Scientist: A tyrosine flanked by nearby arginines marks the site on our target, a PadR N-terminal domain-containing transcription regulator from Candidatus Solincola.

Target sequence: MPHGFGADWAQGRGVLKRLLGPAILLLLAEKPQHGYELMGKLKEMGVTQGRDPSVLYRFLRYLERSGMAESTLDDSGSGPARKVYNLTPDGMDMLDMWAANLEEFSSLLEQFKKRYQNLEGEKE

Starting 64-residue minibinder: DDDDDDDDDEAEFDENLLEAVDSKESKTIKKKGLSLLRKILKRLGGDSPRFRYIRAYVESKINQ

In silico complex, binder last:
């Protein structure tokens, strides 16, 4: 039995953990940005789930190697040059795929909540 | 060697993408997803065991 299966299921953590990749794609589709900006926004969204920031940078490298993202060096600031990432057309297609998949999941979740709420309304 | 555990997150992401592609009923959306999987294989896959499920899936669609 998976060690964290019951706890992750009960808390919904497995679902949120799996949203990290799609969330990165979404944020990059909204605007090109640095990795540290992404980390801040992902933390605000609650999808980091306590993961090490190095996971984000490894995902960005993966997206770049797979052709889903690309980067340019931004040396306009006073510090060391940093990568600015943006989605490629392939990356946008990947985001669209995930968005459609999440829409299907959202419909299922809404049906579950509605039927559960009907049970609570009948407990009188 | 020293950070190979990080490949588990990338492998999980790839497998979730495969599931997303396989689940689509729209031929247009499925074709886009299949194209993405082929590009991943071309750019990263080679003969790596990490991509065995994606490779099998892509091959099965060529022969159909």

Colleague: That is the target's Tyr62. The binder's first two helices lie against it and a neighboring target helix carrying Met94, Met97 and Trp98. All structures and binding effects here are computed, so they may be mistaken.

Scientist: The binder's Leu44, in helix 2, rests on the target's Tyr62, Arg65 and Ser66. How would Leu44→Ala change engagement?

Colleague: It strengthens predicted engagement and becomes the current lead. Alanine keeps those neighbors and adds a backbone hydrogen bond to Arg65, perhaps because the helix settles differently.

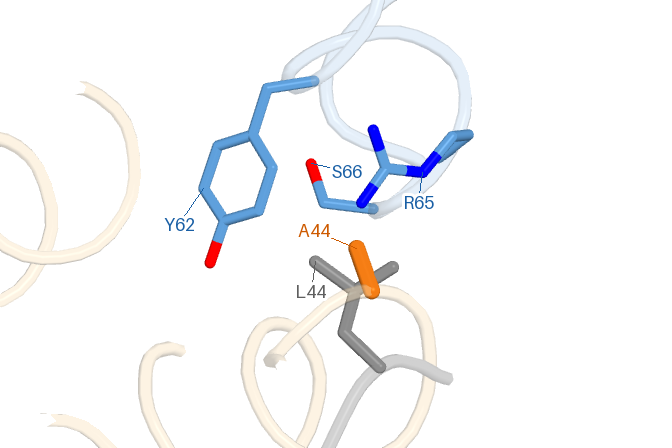
Leu44→Ala beside the target's Tyr62, Arg65 and Ser66, with old side chains gray, new ones orange and target residues blue. Here and below, any dashes link polar atoms that lie close in one sampled model; only those that persist from model to model count as bonds in the text.

Scientist: In helix 1, Glu10 touches the target's Tyr62 and Arg65, and Leu17 its Met94 and Trp98. Should I expect Glu10→Asp and Leu17→Gln, with the reversal Ala44→Leu, to boost binding?

Colleague: No, expect a steep decline. No reliable complex emerges, so no single substitution can be blamed.

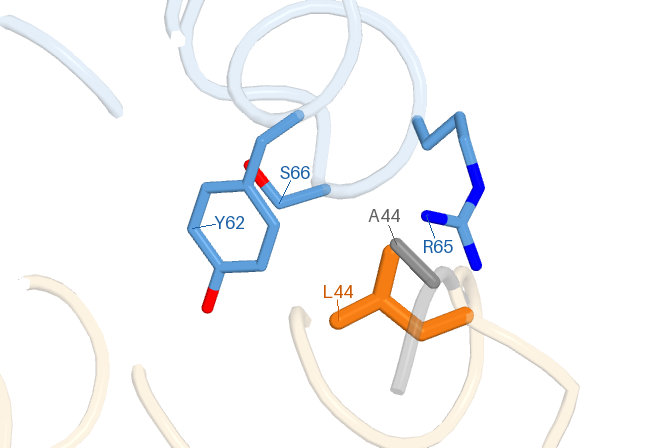
Ala44→Leu near the target's Tyr62, Arg65 and Ser66.

Scientist: Binder Asp9 and Lys39 pair with the target's Arg58 and Asp90, and loop residue Lys24 grazes its Met97. Is binding preserved with Asp9→Glu, Leu17→Gln, Lys24→Ile and Lys39→Arg?

Colleague: Preserved and improved, in the prediction, and all four carry forward. Gln17 keeps leucine's packing and hydrogen-bonds to Trp98, Ile24 lies against Met97, and Arg39 still pairs with Asp90, while Glu9 loses the salt bridge. The added hydrogen bond and nonpolar contact may share the credit.

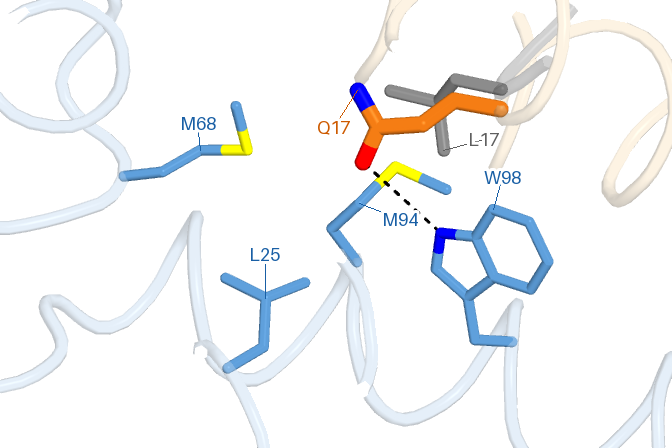
Leu17→Gln beside the target's Met94 and Trp98.

Scientist: Binder Phe13 packs against the target's Gly21, Phe59, Tyr62 and Leu63. Glu10 now pairs with Arg58 and Arg65, Ile40 touches Met68, and Asp1 is free. What would Asp1→Glu, Glu10→Ala, Phe13→Leu and Ile40→Val do?

Colleague: They greatly weaken predicted engagement, leaving no dependable pose. Removing both a charge and an aromatic ring is a plausible cause.

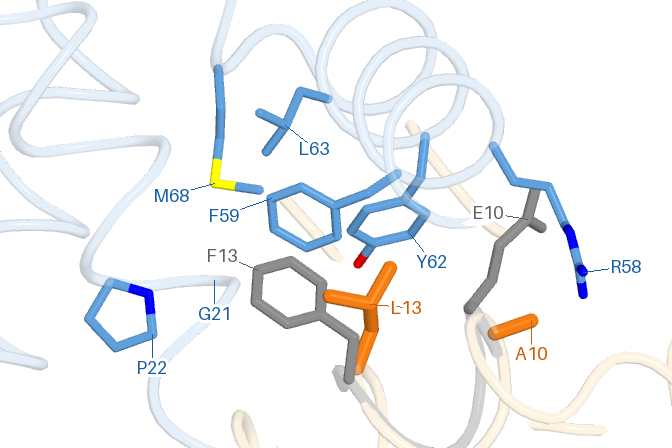
Phe13→Leu and Glu10→Ala near the target's Arg58, Phe59 and Tyr62.

Scientist: Binder Arg39 forms a salt bridge with the target's Asp90. Is a boost likely from Arg39→Phe alone?

Colleague: No, expect a sharp drop, with the binder's placement uncertain. Phenylalanine cannot balance a carboxylate, so the positive charge probably matters.

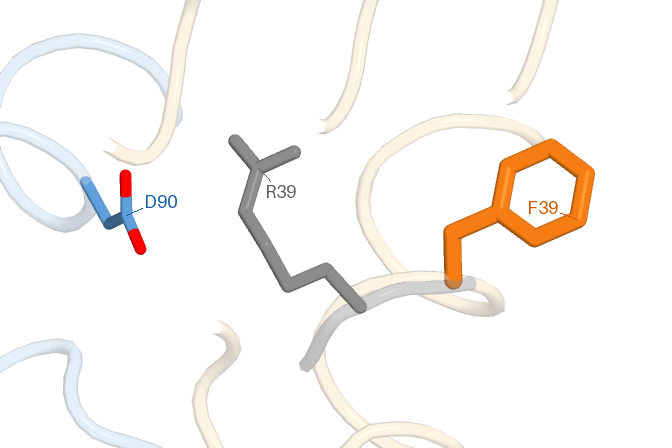
Arg39→Phe near the target's Asp90.

Scientist: Binder Ile24 touches the target's Met97, Leu36 covers its Asp90, Asp93 and Met94, and Leu41 and Phe51 brush Tyr62. Does binding survive Ile24→Lys, Leu36→Met, Leu41→Ile and Phe51→Val?

Colleague: No, predicted binding falls heavily, and no trustworthy pose remains. Reshaping these nonpolar side chains might disturb the interface or the binder's own fold.

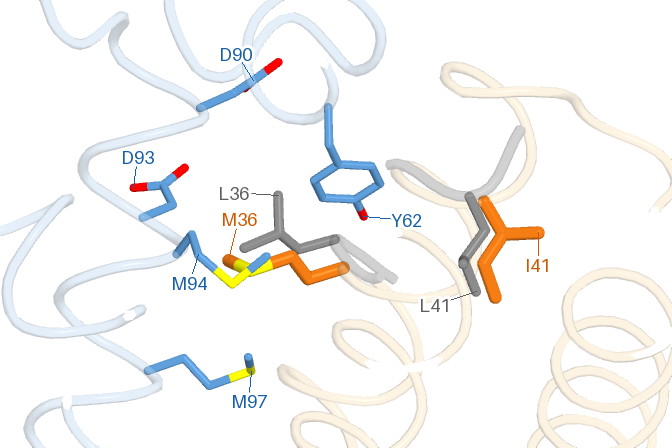
Leu36→Met and Leu41→Ile near the target's Tyr62, Asp93 and Met94.

Scientist: Binder Asp14 hydrogen-bonds to the target's Tyr62, and Arg43 links its Ser66 backbone and Asp90. Glu9 and Leu41 make only glancing contact. How about Glu9→Gly, Asp14→Met, Leu41→Tyr and Arg43→Ser?

Colleague: Modelled engagement is much weaker, without a credible pose. Serine is too short to span arginine's partners, and glycine can loosen a helix, so either might contribute.

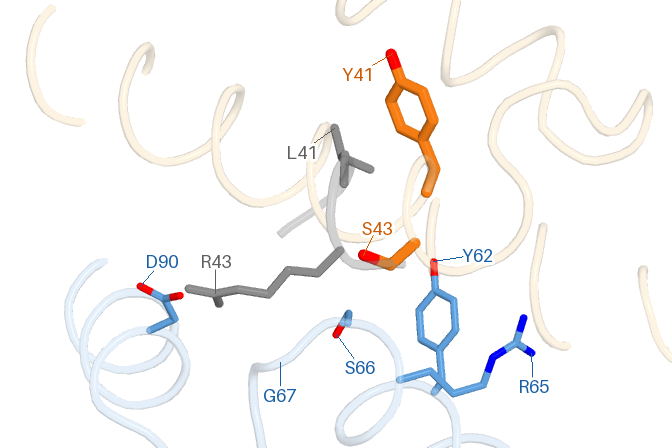
Arg43→Ser and Leu41→Tyr near the target's Tyr62, Ser66 and Asp90.

Scientist: Arg50 and Tyr53, in the binder's third helix, have no lasting target contact. Should Arg50→Leu and Tyr53→Glu help, alongside Glu10→Asp by the target's arginines?

Colleague: No, expect a large decline and no settled pose. The contacts say little about why, though both helix 3 substitutions make an acidic binder more negative.

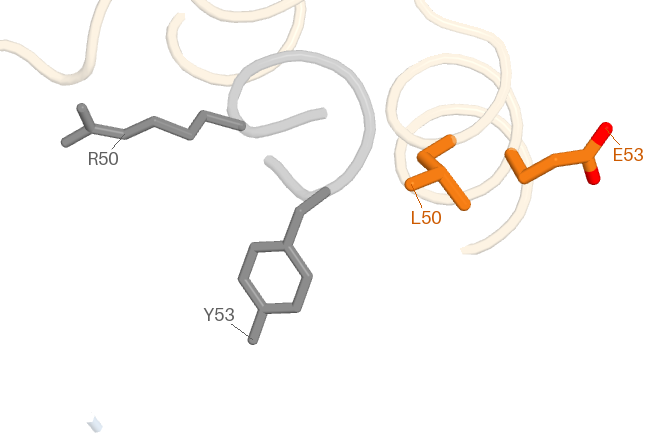
Arg50→Leu and Tyr53→Glu laid onto the earlier pose, with no target residue close enough to draw.

Scientist: Binder Asp6 has no steady partner in the current lead. Is binding preserved with Asp6→Phe?

Colleague: Yes, essentially preserved in the model. The ring finds no partner either, which probably explains it. We keep Asp6.

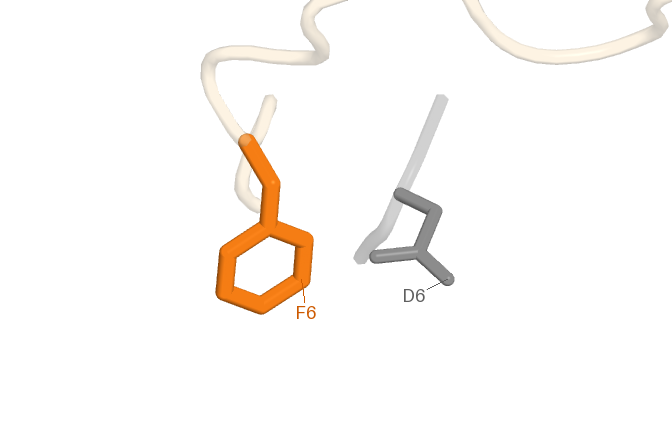
Asp6→Phe, with the old binder laid onto the new pose and no target residue close enough to draw.

Scientist: Binder Glu25 skims the target's Glu104, while Leu36 and Arg43 both contact Asp90. How would Glu25→Lys, Leu36→Phe and Arg43→Leu change engagement?

Colleague: They weaken it severely in the prediction, which gives no clear pose. Leucine cannot make arginine's salt bridge, and phenylalanine may crowd position 36.

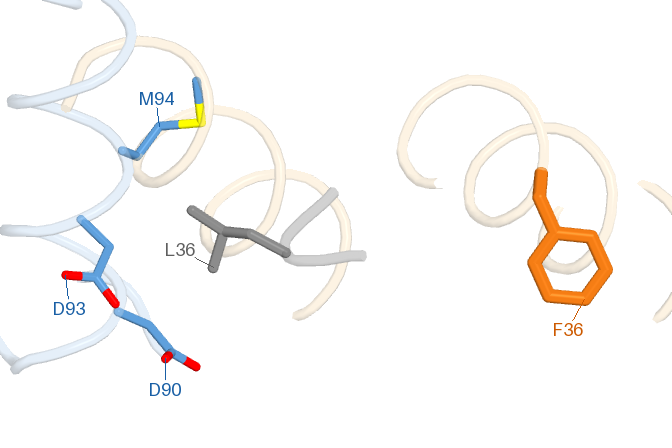
Leu36→Phe laid onto the earlier pose, near the target's Asp90, Asp93 and Met94.

Scientist: Binder Asp14 bonds to the target's Tyr62, Asn16 touches its Arg18 and Trp98, and Ala44 meets Tyr62, Arg65 and Ser66. Should I expect a boost from Asp14→Ala, Asn16→Val and Ala44→Leu?

Colleague: Yes, a boost is predicted, and this becomes the current lead. The pose shifts. Val16 packs against the target's Trp9 and Trp98, Ala14 gives up the hydrogen bond, and Leu44 keeps the backbone bond to Arg65. Valine's fit with the tryptophans may help, though it isn't isolated. Position 44 apparently accepts either size, depending on context.

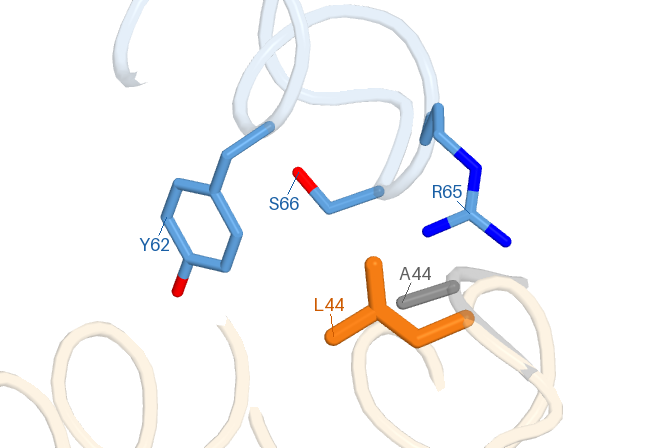
Ala44→Leu against the target's Tyr62, Arg65 and Ser66.

Scientist: Binder Glu10 now pairs with the target's Arg61 and Arg65 and touches Tyr62. Does binding hold with Glu10→Asp alone?

Colleague: Yes, predicted binding is about the same, and we keep Glu10. Aspartate loses Arg61 but retains Arg65 and Tyr62, which seems sufficient here.

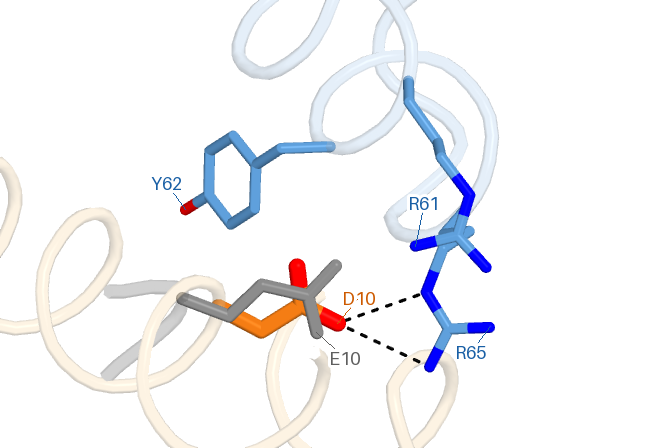
Glu10→Asp near the target's Arg61, Tyr62 and Arg65.

Scientist: Binder Phe13 lies against the target's Arg58, Phe59 and Tyr62, and Lys32 meets its Asp93 and Met97. What if Phe13→Leu and Lys32→Gln join Glu10→Asp?

Colleague: That weakens predicted engagement. Leu13 keeps only Tyr62, and Gln32 loses steady contact. Since Asp10 alone is neutral, the missing ring, the missing salt bridge, or both are likely responsible.

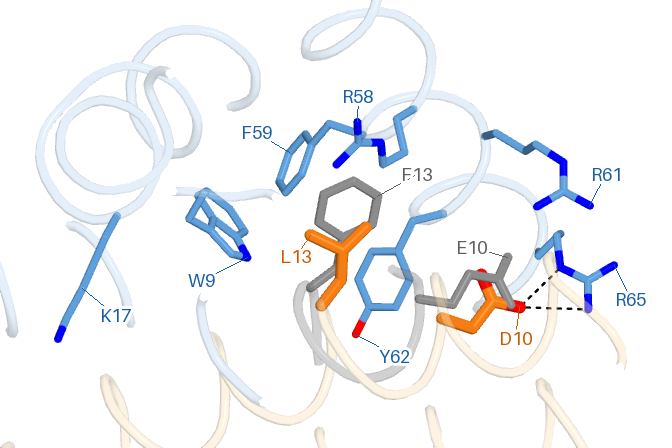
Phe13→Leu and Glu10→Asp near the target's Arg58, Phe59, Tyr62 and Arg65.

Scientist: Binder Glu15 and Tyr53 have no steady target partners. Would Glu15→Gln and Tyr53→Glu with Glu10→Asp boost binding?

Colleague: No, expect no real change, so the current lead stays. Gln15 and Glu53 remain off the interface. That casts suspicion on Arg50→Leu in the earlier helix 3 step, although the lead differs.

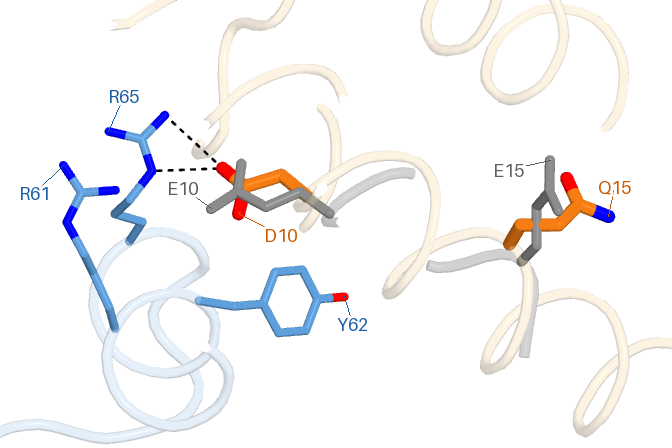
Glu10→Asp and Glu15→Gln, with the target's Arg61, Tyr62 and Arg65.

Scientist: Binder Gln17 contacts the target's Met94 and Trp98, Ile24 its Met97 and Ala100, and Arg39 its Asp90. Is binding preserved with Gln17→Tyr, Ile24→Asn and Arg39→Lys?

Colleague: Yes, essentially preserved in the prediction, though not adopted. Tyr17 packs on Met94, Met97 and Trp98, perhaps offsetting the lost hydrogen bond and Asn24's faint contact. Lys39 keeps the salt bridge, again suggesting that charge is what counts there.

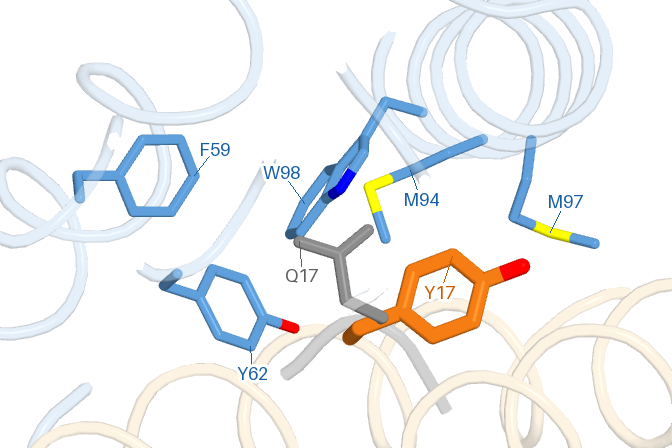
Gln17→Tyr beside the target's Met94, Met97 and Trp98.

Scientist: Binder Val21 touches the target's Met97, Leu36 its Met94, and Arg43 and Leu44 its Ser66. How would Val21→Ser, Leu36→Val, Arg43→Leu and Leu44→Ile affect engagement?

Colleague: Predicted engagement drops sharply, and the pose becomes unreliable. The substitutions trim nonpolar surface and remove Arg43's charge, and either could be costly.

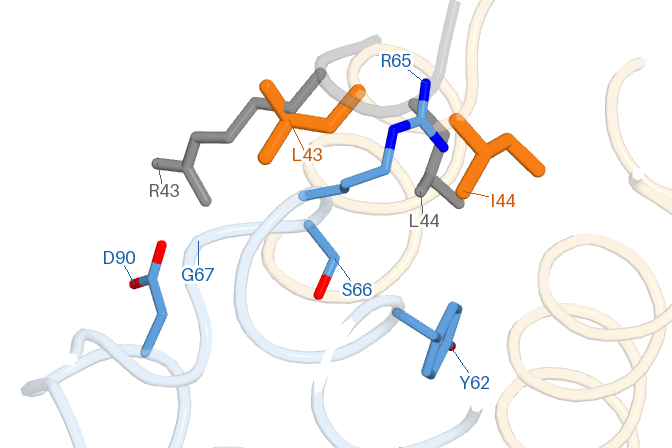
Arg43→Leu and Leu44→Ile laid onto the earlier pose, near the target's Arg65, Ser66 and Asp90.

Scientist: Binder Glu12 rests on the target's Trp9, Val21 touches Met97, and Gly33 barely reaches it. Should Glu12→Leu, Val21→Ile and Gly33→Asp boost binding?

Colleague: No, expect a major decline. In a shifted pose, Leu12 meets Phe59, Asp33 presses on Met97, and Ile21 loses contact. The binder's Gln17 and Glu10 lose their bonds to Trp98 and Arg65. A carboxylate may fit poorly where glycine leaves room for methionine.

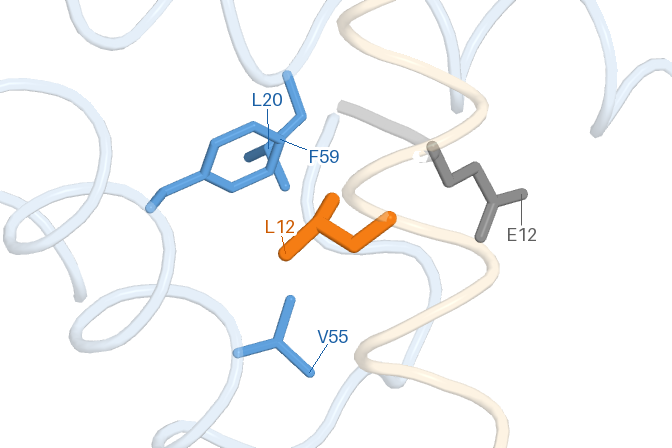
Glu12→Leu near the target's Leu20, Val55 and Phe59, with the old binder laid onto the new pose.

Scientist: Binder Val16 and Gln17 both contact the target's Trp98, and Gln17 and Leu37 its Met94. Does binding survive Val16→Ala, Gln17→Ala and Leu37→Met?

Colleague: No, it's greatly reduced in the model. The pose moves, Ala16 loses contact, and Ala17 and Met37 only graze Met94. The alanines are probably too small to cover this patch.

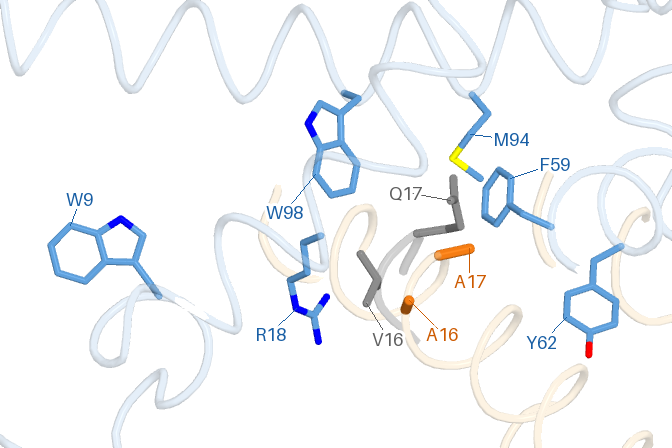
Gln17→Ala and Val16→Ala near the target's Trp9, Met94 and Trp98.

Scientist: Binder Phe13 sits by the target's Phe59 and Tyr62, Glu25 touches Glu104, and Leu36 covers Asp90, Asp93 and Met94. What would Phe13→Trp, Glu25→Asp and Leu36→Lys do?

Colleague: They weaken predicted engagement substantially. Trp13 keeps the ring's neighbors, but the pose shifts and Asp25 lets go. Lys36 pairs with both aspartates yet leaves Met94, so new salt bridges may not repay lost nonpolar packing.

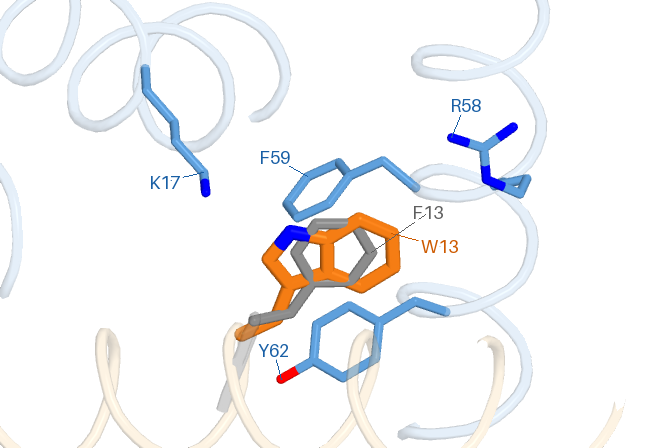
Phe13→Trp beside the target's Arg58, Phe59 and Tyr62.

Scientist: Which design is best overall?

Colleague: The current lead, with a confidently modelled interface and far better predicted binding than the start. It carries Asp9→Glu, Asp14→Ala, Asn16→Val, Leu17→Gln, Lys24→Ile and Lys39→Arg, with Leu44 restored.

Final sequence: DDDDDDDDEEAEFAEVQLEAVDSIESKTIKKKGLSLLRRILKRLGGDSPRFRYIRAYVESKINQ

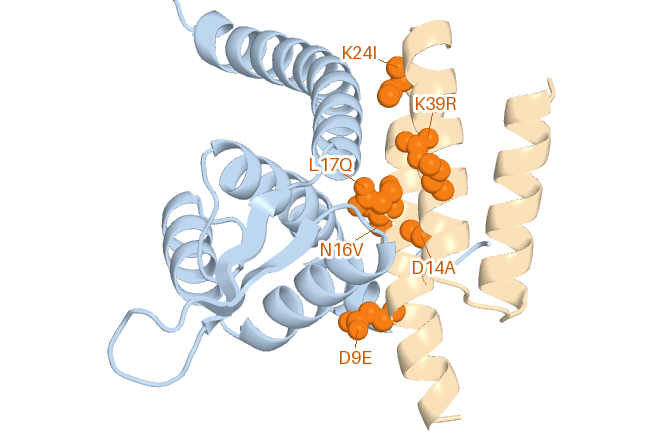
The final complex, with the target pale blue, the binder pale orange and side chains that differ from the start as orange spheres.

Scientist: What does this target want from a binder?

Colleague: The predictions favor nonpolar packing bordered by complementary charges. Binder Phe13 fits the target's Phe59 and Tyr62, Val16 its tryptophans, and glutamine or tyrosine at 17 its Met94 and Trp98. Binder Val21, Ile24, Leu36 and Leu37 cover the target's methionines. At the edges, the models favor an acid at 10 facing Arg65, Lys32 facing Asp93, and lysine or arginine at 39 plus Arg43 facing Asp90.

They disfavor removing those charges, shrinking 16 and 17 together, or replacing Phe13 or Leu36. Most of that evidence comes from combined substitutions, and the clearest single warning is to keep the positive charge at 39.